Notes on a nanobody against an Activator of Hsp90 ATPase homologue domain protein

Target, Activator of Hsp90 ATPase homologue 1/2-like C-terminal domain-containing protein: MTDIEIDQFIAREPAAVWRALTEPELLARWWATGDIKPVVGHRFTLDMGSWGQQPCEVLEVEEGRLLSFTFAEGSLDTTITWRLEPEGAGTRLFLRHAGFAADSPALKGMGNGWPALIRRIEPALA

Starting binder, a nanobody (VHH) of 121 residues: QVQLVESGGRLVQTGGSLRLSCAASGDISSIFIQGWFRQAPGKEREFVAAITVDKGRTYYADSVAGRFTISRDNAKNTVALQMNSLKPEDTAIYYCAAKEDLLSDGEGEYWGQGTQVTVSS

Computed backbone of the complex, before any changes:
Amino acid sequence: MTDIEIDQFIAREPAAVWRALTEPELLARWWATGDIKPVVGHRFTLDMGSWGQQPCEVLEVEEGRLLSFTFAEGSLDTTITWRLEPEGAGTRLFLRHAGFAADSPALKGMGNGWPALIRRIEPALA
Amino acid sequence: QVQLVESGGRLVQTGGSLRLSCAASGDISSIFIQGWFRQAPGKEREFVAAITVDKGRTYYADSVAGRFTISRDNAKNTVALQMNSLKPEDTAIYYCAAKEDLLSDGEGEYWGQGTQVTVSS
């Protein structure tokens, strides 16, 4: 397996979850500081604290539904894709983090890290 | 569980060179990136250099770029920091660190106990 695929229900409307993925102030509450914008071709960095900034570039945007960007060009060379679907009064959030080499230790490490991080989104929207 | 052990810190003169080493042991199968941080008295710990395990890509803080070189010996699971043209400002405790992912601090992050580097005038 060279991809990480996770989905999780978030008890917040899709518009709120979209803001958590696309607005820097909200992103910083659950993940990282960075000048993210939902604009194809926008280049930005995500500040991972102790380990510094990771370069990113937005690849695809469907407002309120899908955001895809490259992550860690030059080190991981992977792609992160977020997709949102309404589920009741809340949101089903899908993550695909793709492009890992099959034997990369990063595939295991990132796969271990994502579930706990995603669980921080709902509290961040309070 | 991952253990990191630094060695090589000592007193050196301004303009001198020093090589630090860090040995990693335990369950290192998910370690993606290894690096060096330092903390001078009265200052916050700061990033110095890092190297990825799979591709060997290197990263340096601006304050050490061109003077320090990080390297990794895959066969021995060791990371080294070659420090040249040392300045008094490089005086600090140097910590080896390793991380499983690039997504969050804390979990999957491992630290050595540190080795003292002192650069005299």
């Amino acid at each position: 397996m060279t991809d990480i695929e996770i989905d999780q229900f978030i008890a917040r409307e899709p518009a709120a979850v979209w803001r958590a993925l696309t607005e820097p102030e909200l992103l910083a509450r659950w993940w990282a500081t960075g000048d993210i914008k939902p604009v194809v071709g926008h280049r930005f960095t995500l500040d991972m604290g102790s380990w510094g900034q990771q370069p990113c570039e937005v690849l695809e945007v469907e407002e309120g539904r899908l955001l895809s960007f490259t992550f860690a060009e030059g080190s991981l060379d992977t792609t992160i894709t977020w997709r949102l679907e309404p589920e009741g009064a809340g949101t089903r959030l899908f993550l695909r983090h793709a492009g890992f080499a099959a034997d990369s230790p990063a595939l295991k490490g990132m796969g271990n890290g994502w579930p706990a991080l995603i669980r921080r989104i709902e509290p961040a929207l309070a | 569980q991952v253990q990191l052990v630094e060695s090589g810190g000592r007193l050196v003169q301004t303009g001198g060179s020093l090589r630090l080493s860090c040995a990693a042991s335990g369950d290192i199968s998910s370690i993606f990136i290894q690096g060096w941080f330092r903390q001078a008295p009265g200052k916050e710990r700061e990033f110095v250099a890092a190297i990825t395990v799979d591709k060997g890509r290197t990263y340096y803080a601006d304050s050490v770029a061109g003077r320090f070189t990080i390297s990794r010996d895959n066969a021995k699971n060791t990371v080294a920091l070659q420090m040249n043209s040392l300045k008094p400002e490089d005086t600090a405790i140097y910590y080896c660190a390793a991380k499983e992912d690039l997504l969050s601090d804390g979990e999957g992050e491992y630290w050595g106990q540190g080795t003292q580097v002192t650069v005299s005038s």

Nothing here is measured; every structure and outcome is computed. Residues are numbered sequentially along each chain, not by an antibody scheme.

The site brings together several stretches of the target. Its W51 lies against binder I33, F37, A50, A97 and K99. Its loop from G74 to D77 faces mainly CDR2, and its stretch from S104 to K108 meets both CDR1 and CDR2. The target's helical residues W31, M110, G113 and W114 meet CDR3. Each candidate is built on, and compared with, the working design, meaning the best one so far.

If L is changed to F at position 103, in CDR3, predicted binding is poorer. The leucine rests against target M110, G113 and W114 while its backbone hydrogen bonds to target W31. With phenylalanine the binder cannot be placed reliably, so there are no new contacts to read. A rigid ring may fit badly where a branched side chain sits. The starting sequence remains the working design.

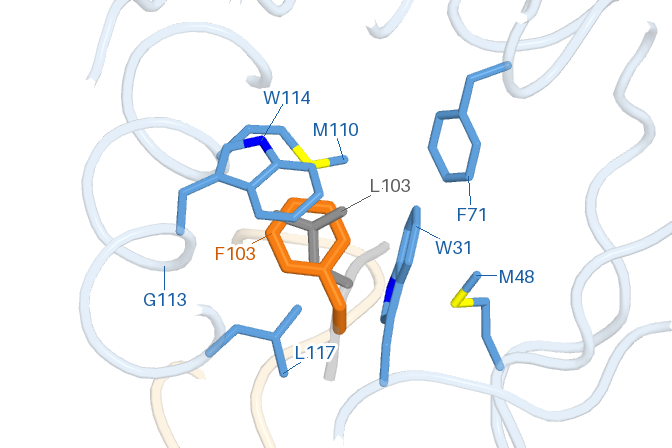
L to F at position 103, with the old side chain in gray, the new one in orange, and target residues including W31, M110 and W114 in blue. Dashes in these pictures mark polar contacts in a single prediction; some don't hold up in repeat predictions, and the text doesn't count them.

If the binder takes S to W at position 30 in CDR1, with K to F at 55 and R to H at 57 in CDR2, it is expected to bind less strongly. Beforehand, S30 touches target K108, K55 forms a salt bridge with target D77, and R57 hydrogen bonds to the backbone of target G74. The candidate has no dependable pose. Trading these polar side chains for rings could disturb any of those contacts, and the effects cannot be separated. The changes are dropped.

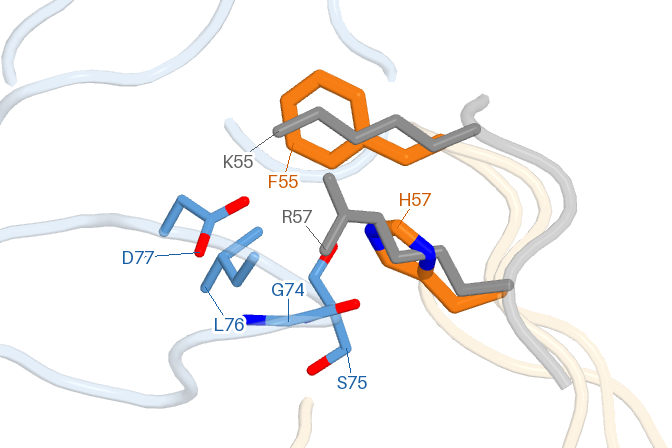
R to H at position 57 and K to F at 55, beside target G74, S75, L76 and D77.

When it comes to I to T at position 28, in CDR1, modelled binding stays about where it was. Neither residue keeps steady contact with the target, which probably explains the tolerance. Elsewhere, binder A50 loses touch with target W51 at no evident cost. The working design keeps its isoleucine.

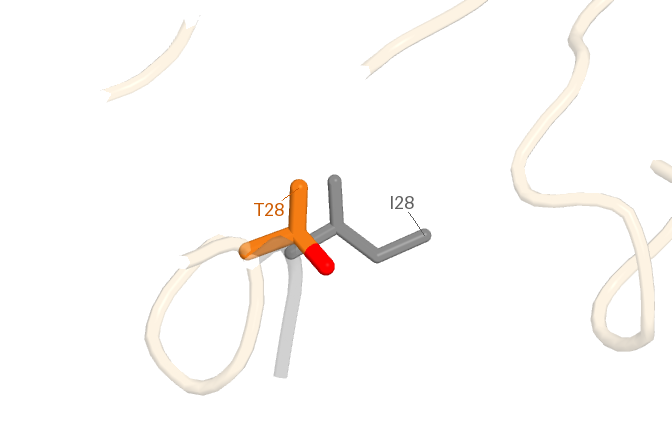
I to T at position 28, with no target residue near enough to draw.

The candidate with T to A at position 58, in CDR2, comes out roughly level in predicted affinity. Although its binder neighbours R57 and Y59 both reach the target, position 58 makes no lasting contact in either form. The threonine hydroxyl appears to add little to the interface. The change is not taken up.

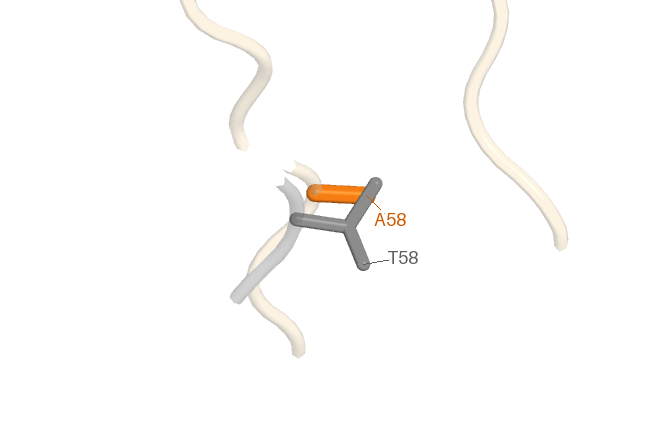
T to A at position 58, with no target residue in drawing range.

After L to S at position 103, the computed affinity is far lower. Serine is small and polar, and presumably cannot cover the surface that leucine covers on target M110, G113 and W114. Its backbone could in principle still bond to target W31, but no trustworthy pose emerges to show this. Taken with the phenylalanine result, this suggests a need for both nonpolar bulk and a particular shape. L103 stays.

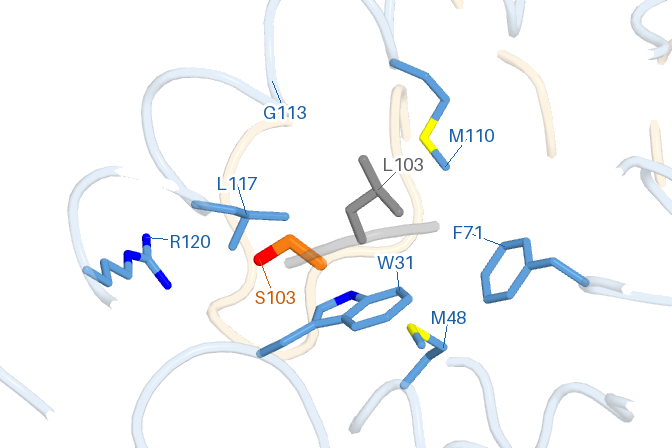
L to S at position 103, among target residues including W31, M110, G113 and L117.

With I to T at position 28 and F to A at 32 in CDR1, plus V to L at 53 in CDR2, engagement with the target is predicted to strengthen. Position 28 still has no steady partner. F32 lies against target S75, L76 and A106, whereas A32 keeps only A106, and L53 meets target P105 as the valine does. Binder R57 loses its hydrogen bond to target G74, and binder L102 its contact with target Q54.

These lost contacts do not explain a gain. Removing the ring may ease crowding, or leucine may fit the target proline better, but neither change is tested alone. All three are carried into the working design.

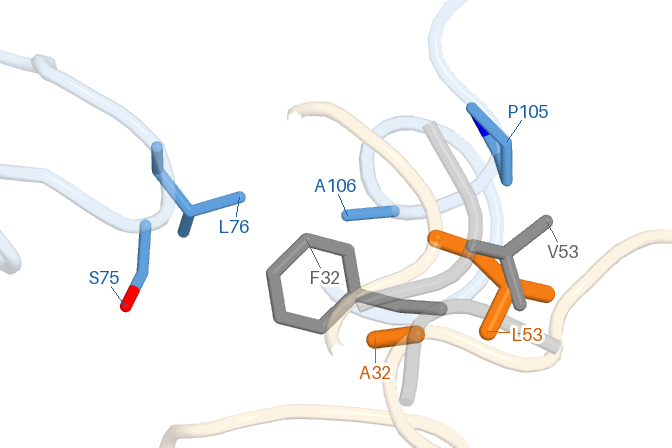
F to A at position 32 and V to L at 53, with target S75, L76, P105 and A106.

If L is changed to Y at position 103, binding is expected to be much poorer. In the working design this leucine touches target L117 as well as M110, G113 and W114, and keeps its backbone bond to target W31. The tyrosine candidate settles into no credible arrangement. It probably shares phenylalanine's problem of shape, and adds a hydroxyl that is costly to bury among nonpolar groups. It is set aside.

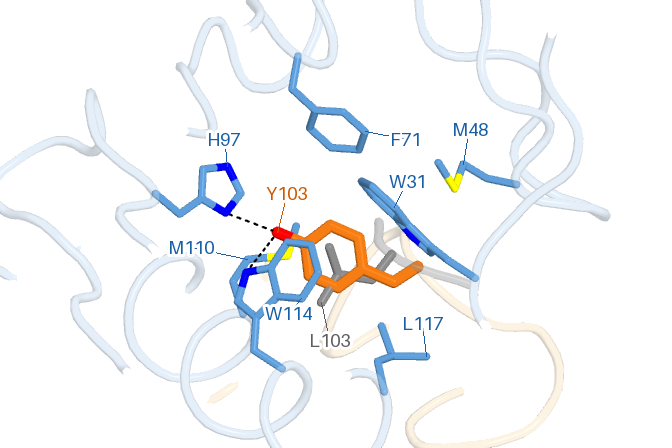
L to Y at position 103, with target residues including W31, F71, M110, W114 and L117.

If the binder takes D to Y at position 54 and R to K at 57 in CDR2, with S to W at 104 in CDR3, it is predicted to bind less strongly. D54 hydrogen bonds to target S104 and to the backbone of target A106; Y54 leans on target L76, A101 and S104 but makes neither bond. K57 keeps the contact with target G74 and adds S75. At binder position 104, serine only grazes target M48 and L117, and tryptophan only grazes target W31, M48 and R120. The lost aspartate bonds are a plausible cause, though not an isolated one. The working design stands.

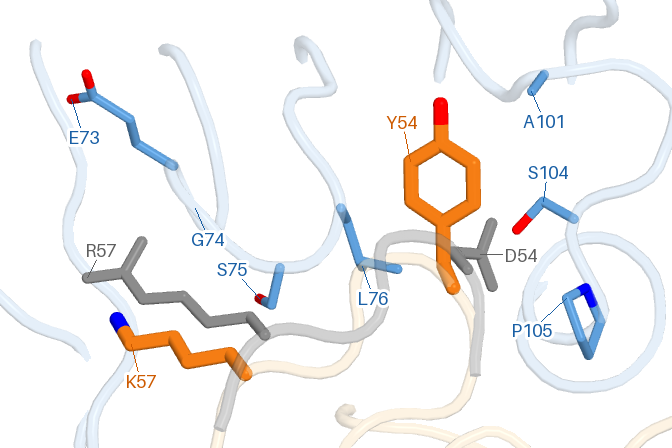
D to Y at position 54 and R to K at 57, near target G74, S75, L76, A101 and S104.

As for A to F at position 32 and Q to T at 34 in CDR1, with L to V at 53 in CDR2, computed binding gets worse. The restored phenylalanine reaches target L76 in addition to A106, valine still meets target P105, and position 34 just brushes target W51 either way. The result supports the pairing of A32 with L53, although the change at 34 could contribute to the loss. None of the three is kept.

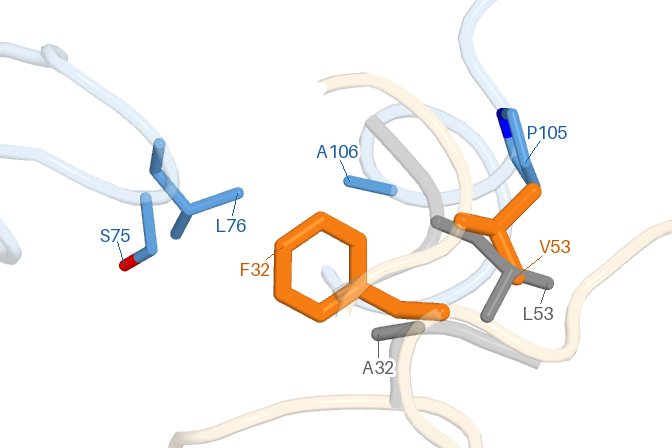
A to F at position 32 and L to V at 53, with target S75, L76, P105 and A106.

The candidate with I to V at position 33, in CDR1, gives about the same predicted affinity. Both side chains sit against target W51. Valine is one carbon smaller but similarly branched and nonpolar, which seems enough for the indole ring. The working design retains I33.

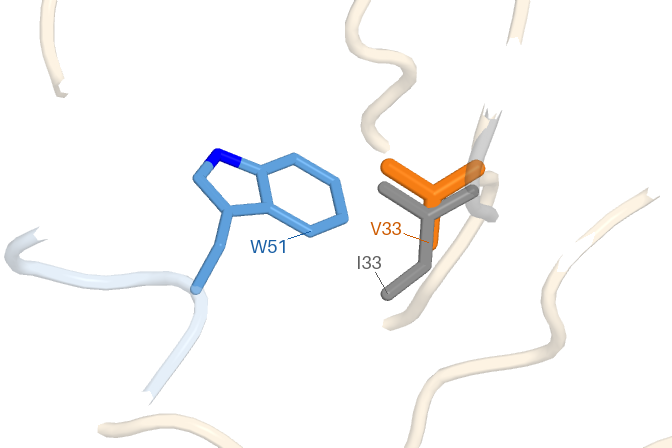
I to V at position 33, next to target W51.

After G to T at position 35 in CDR1, with L to P at 102 and L to Y at 103 in CDR3, modelled affinity is far lower. In the working design, G35 skims target W51, L102 lies on target L76 and M110, and L103 covers the target patch around W114. The new complex is too uncertain to interpret. Tyrosine at 103 is already very damaging alone, so the cost of the other changes is unknown, though proline could distort the loop. The candidate is discarded.

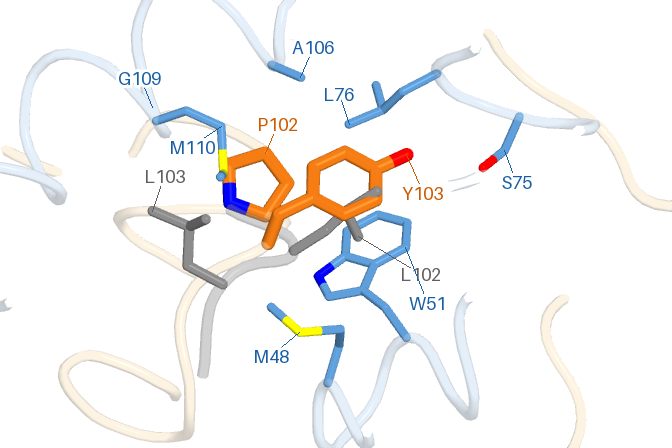
L to Y at position 103 and L to P at 102, with target residues including M48, W51, L76 and M110.

If the binder takes K to I at position 55 and R to S at 57 in CDR2, with D to T at 101 in CDR3, it is expected to bind more weakly. K55 forms a salt bridge with target D77, while the uncharged isoleucine makes only glancing contact with target S75, D77 and A101. Position 57 shifts from target G74 to S75, and position 101 stays against target M110. Losing the charge pair is a reasonable explanation, but the other changes may share in it. The working design is unchanged.

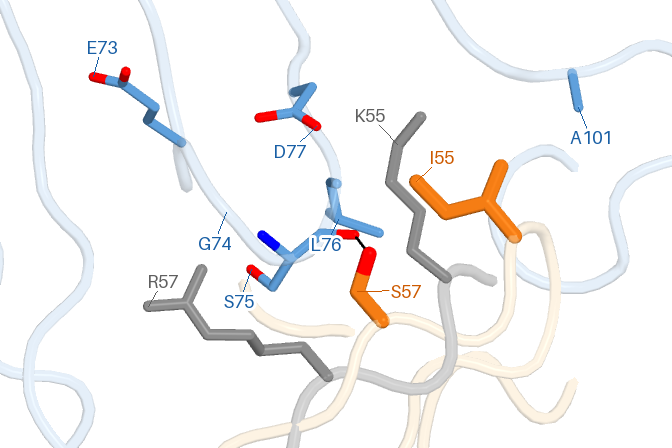
K to I at position 55 and R to S at 57, near target G74, S75, D77 and A101.

When it comes to S to I at position 104 of the binder, in CDR3, predicted binding gets better. Serine hardly reaches target M48 and L117, whereas isoleucine settles against L117, probably extending the nonpolar contact made by binder L103. Farther away, binder D54 gains contact with target A101 and a hydrogen bond to its backbone, and binder Y59 gains a bond to the backbone of target W51. Part of the benefit may therefore be indirect. I104 joins the working design.

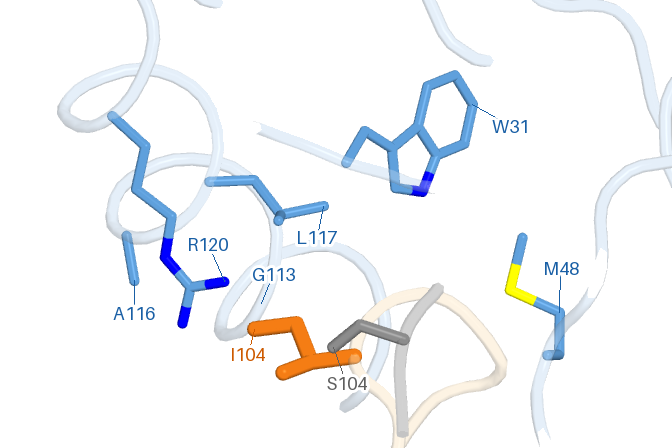
S to I at binder position 104, with target residues including W31, M48, L117 and R120.

With S to Q at position 29, in CDR1, modelled engagement with the target falls sharply. Serine hydrogen bonds to target K108; glutamine loses that bond and only brushes target P105. CDR2 contacts shift too: D54 trades target A101 for L76 and a bond to the A106 backbone, while K55 loses a bond to the backbone of target L76 and picks up S75. Glutamine can also hydrogen bond, so its greater length may be the difficulty. S29 stays.

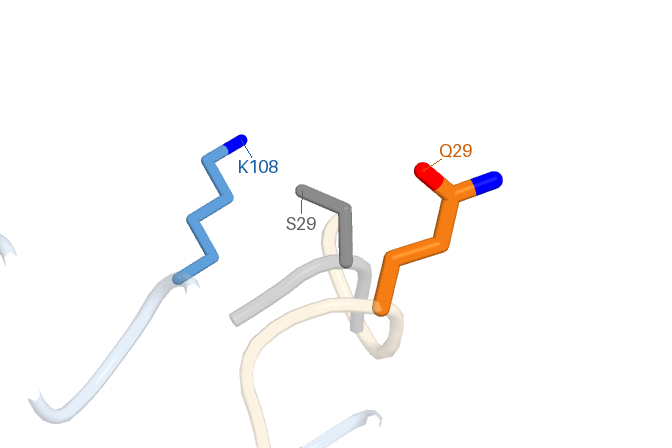
S to Q at position 29, beside target K108.

The candidate with R to G at position 57, in CDR2, shows a large gain in predicted affinity. In the working design the arginine lies along target G74 and S75 and forms a salt bridge with target D77. Glycine gives up the bridge and scarcely touches that loop. Meanwhile binder A32 reaches target M110, and binder L53 gains contact with target P105 and a backbone-to-backbone hydrogen bond with target A106. Binder K55 loses a bond to the backbone of target D77, and binder L102 loses contact with target W51.

One reading is that removing the side chain, or loosening the backbone, lets CDR2 seat better against the target helix. Histidine, lysine and serine appear here only alongside other changes, so they do not test this idea. G57 is carried forward.

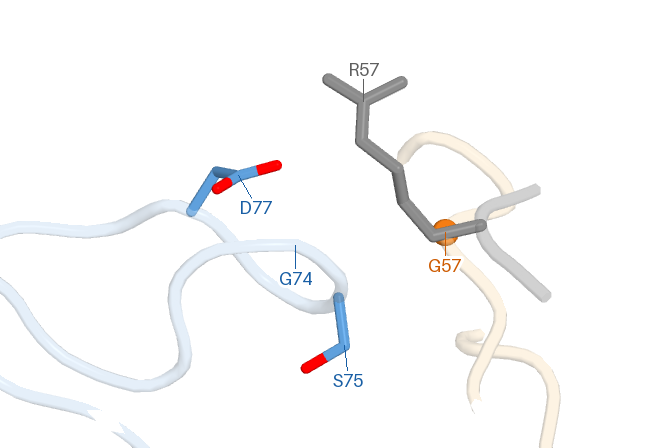
R to G at position 57, with target G74, S75 and D77.

After E to N at position 109, in CDR3, computed affinity is about the same. Both residues hydrogen bond to target W51, suggesting that the negative charge is dispensable. Binder T52 gains a bond to the backbone of target S75, while binder L103 stops resting against target W31. The working design keeps E109.

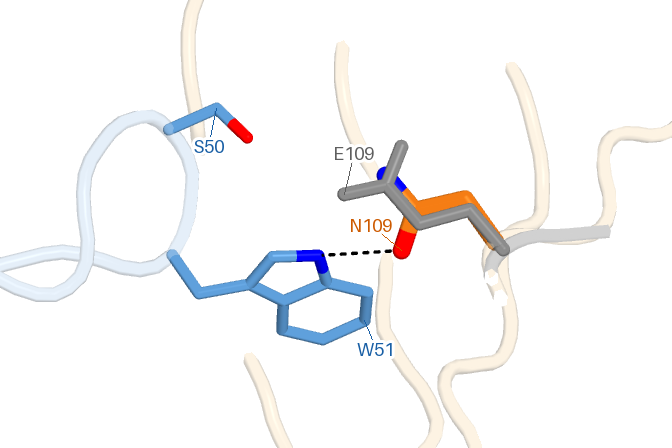
E to N at position 109, beside target S50 and W51.

The best design overall carries I to T at position 28, F to A at 32, V to L at 53, R to G at 57 and S to I at 104. It is predicted to bind far better than the start, and its interface is modelled with confidence.

Final sequence: QVQLVESGGRLVQTGGSLRLSCAASGDTSSIAIQGWFRQAPGKEREFVAAITLDKGGTYYADSVAGRFTISRDNAKNTVALQMNSLKPEDTAIYYCAAKEDLLIDGEGEYWGQGTQVTVSS

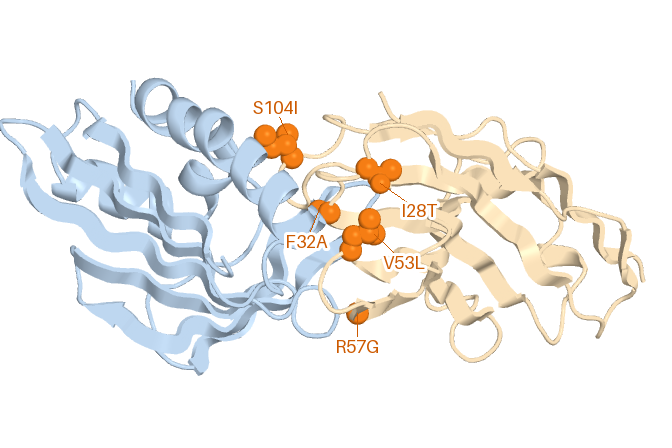
The whole final complex, with the target in pale blue, the binder in pale orange, and the side chains that differ from the start as orange spheres.

Against this target, the predictions favor an aliphatic run in CDR3. L102 meets target M48, Q54, L76 and M110; L103 covers target W31, M110, G113, W114 and L117; and I104 adds to the contact with target L117. They also favor keeping target W51 surrounded, here by binder I33, F37, F47, A50, A97 and K99, with a hydrogen bond from position 109. Valine serves about as well at 33, as does asparagine at 109.

In CDR1 and CDR2, the predictions favor serine at 29 for target K108 and glycine at 57 beside the target's G74 loop. On the weaker evidence of combined changes, they favor alanine at 32 paired with leucine at 53, aspartate at 54 bonding to target A101 and S104, and lysine at 55, which ends up bonding to the backbone of target L76 and G99. The changes tried at 28 and 58 matter little alone. The choices to avoid are an aromatic or small polar residue at 103, glutamine at 29 and, less certainly, large uncharged side chains at 54 and 55.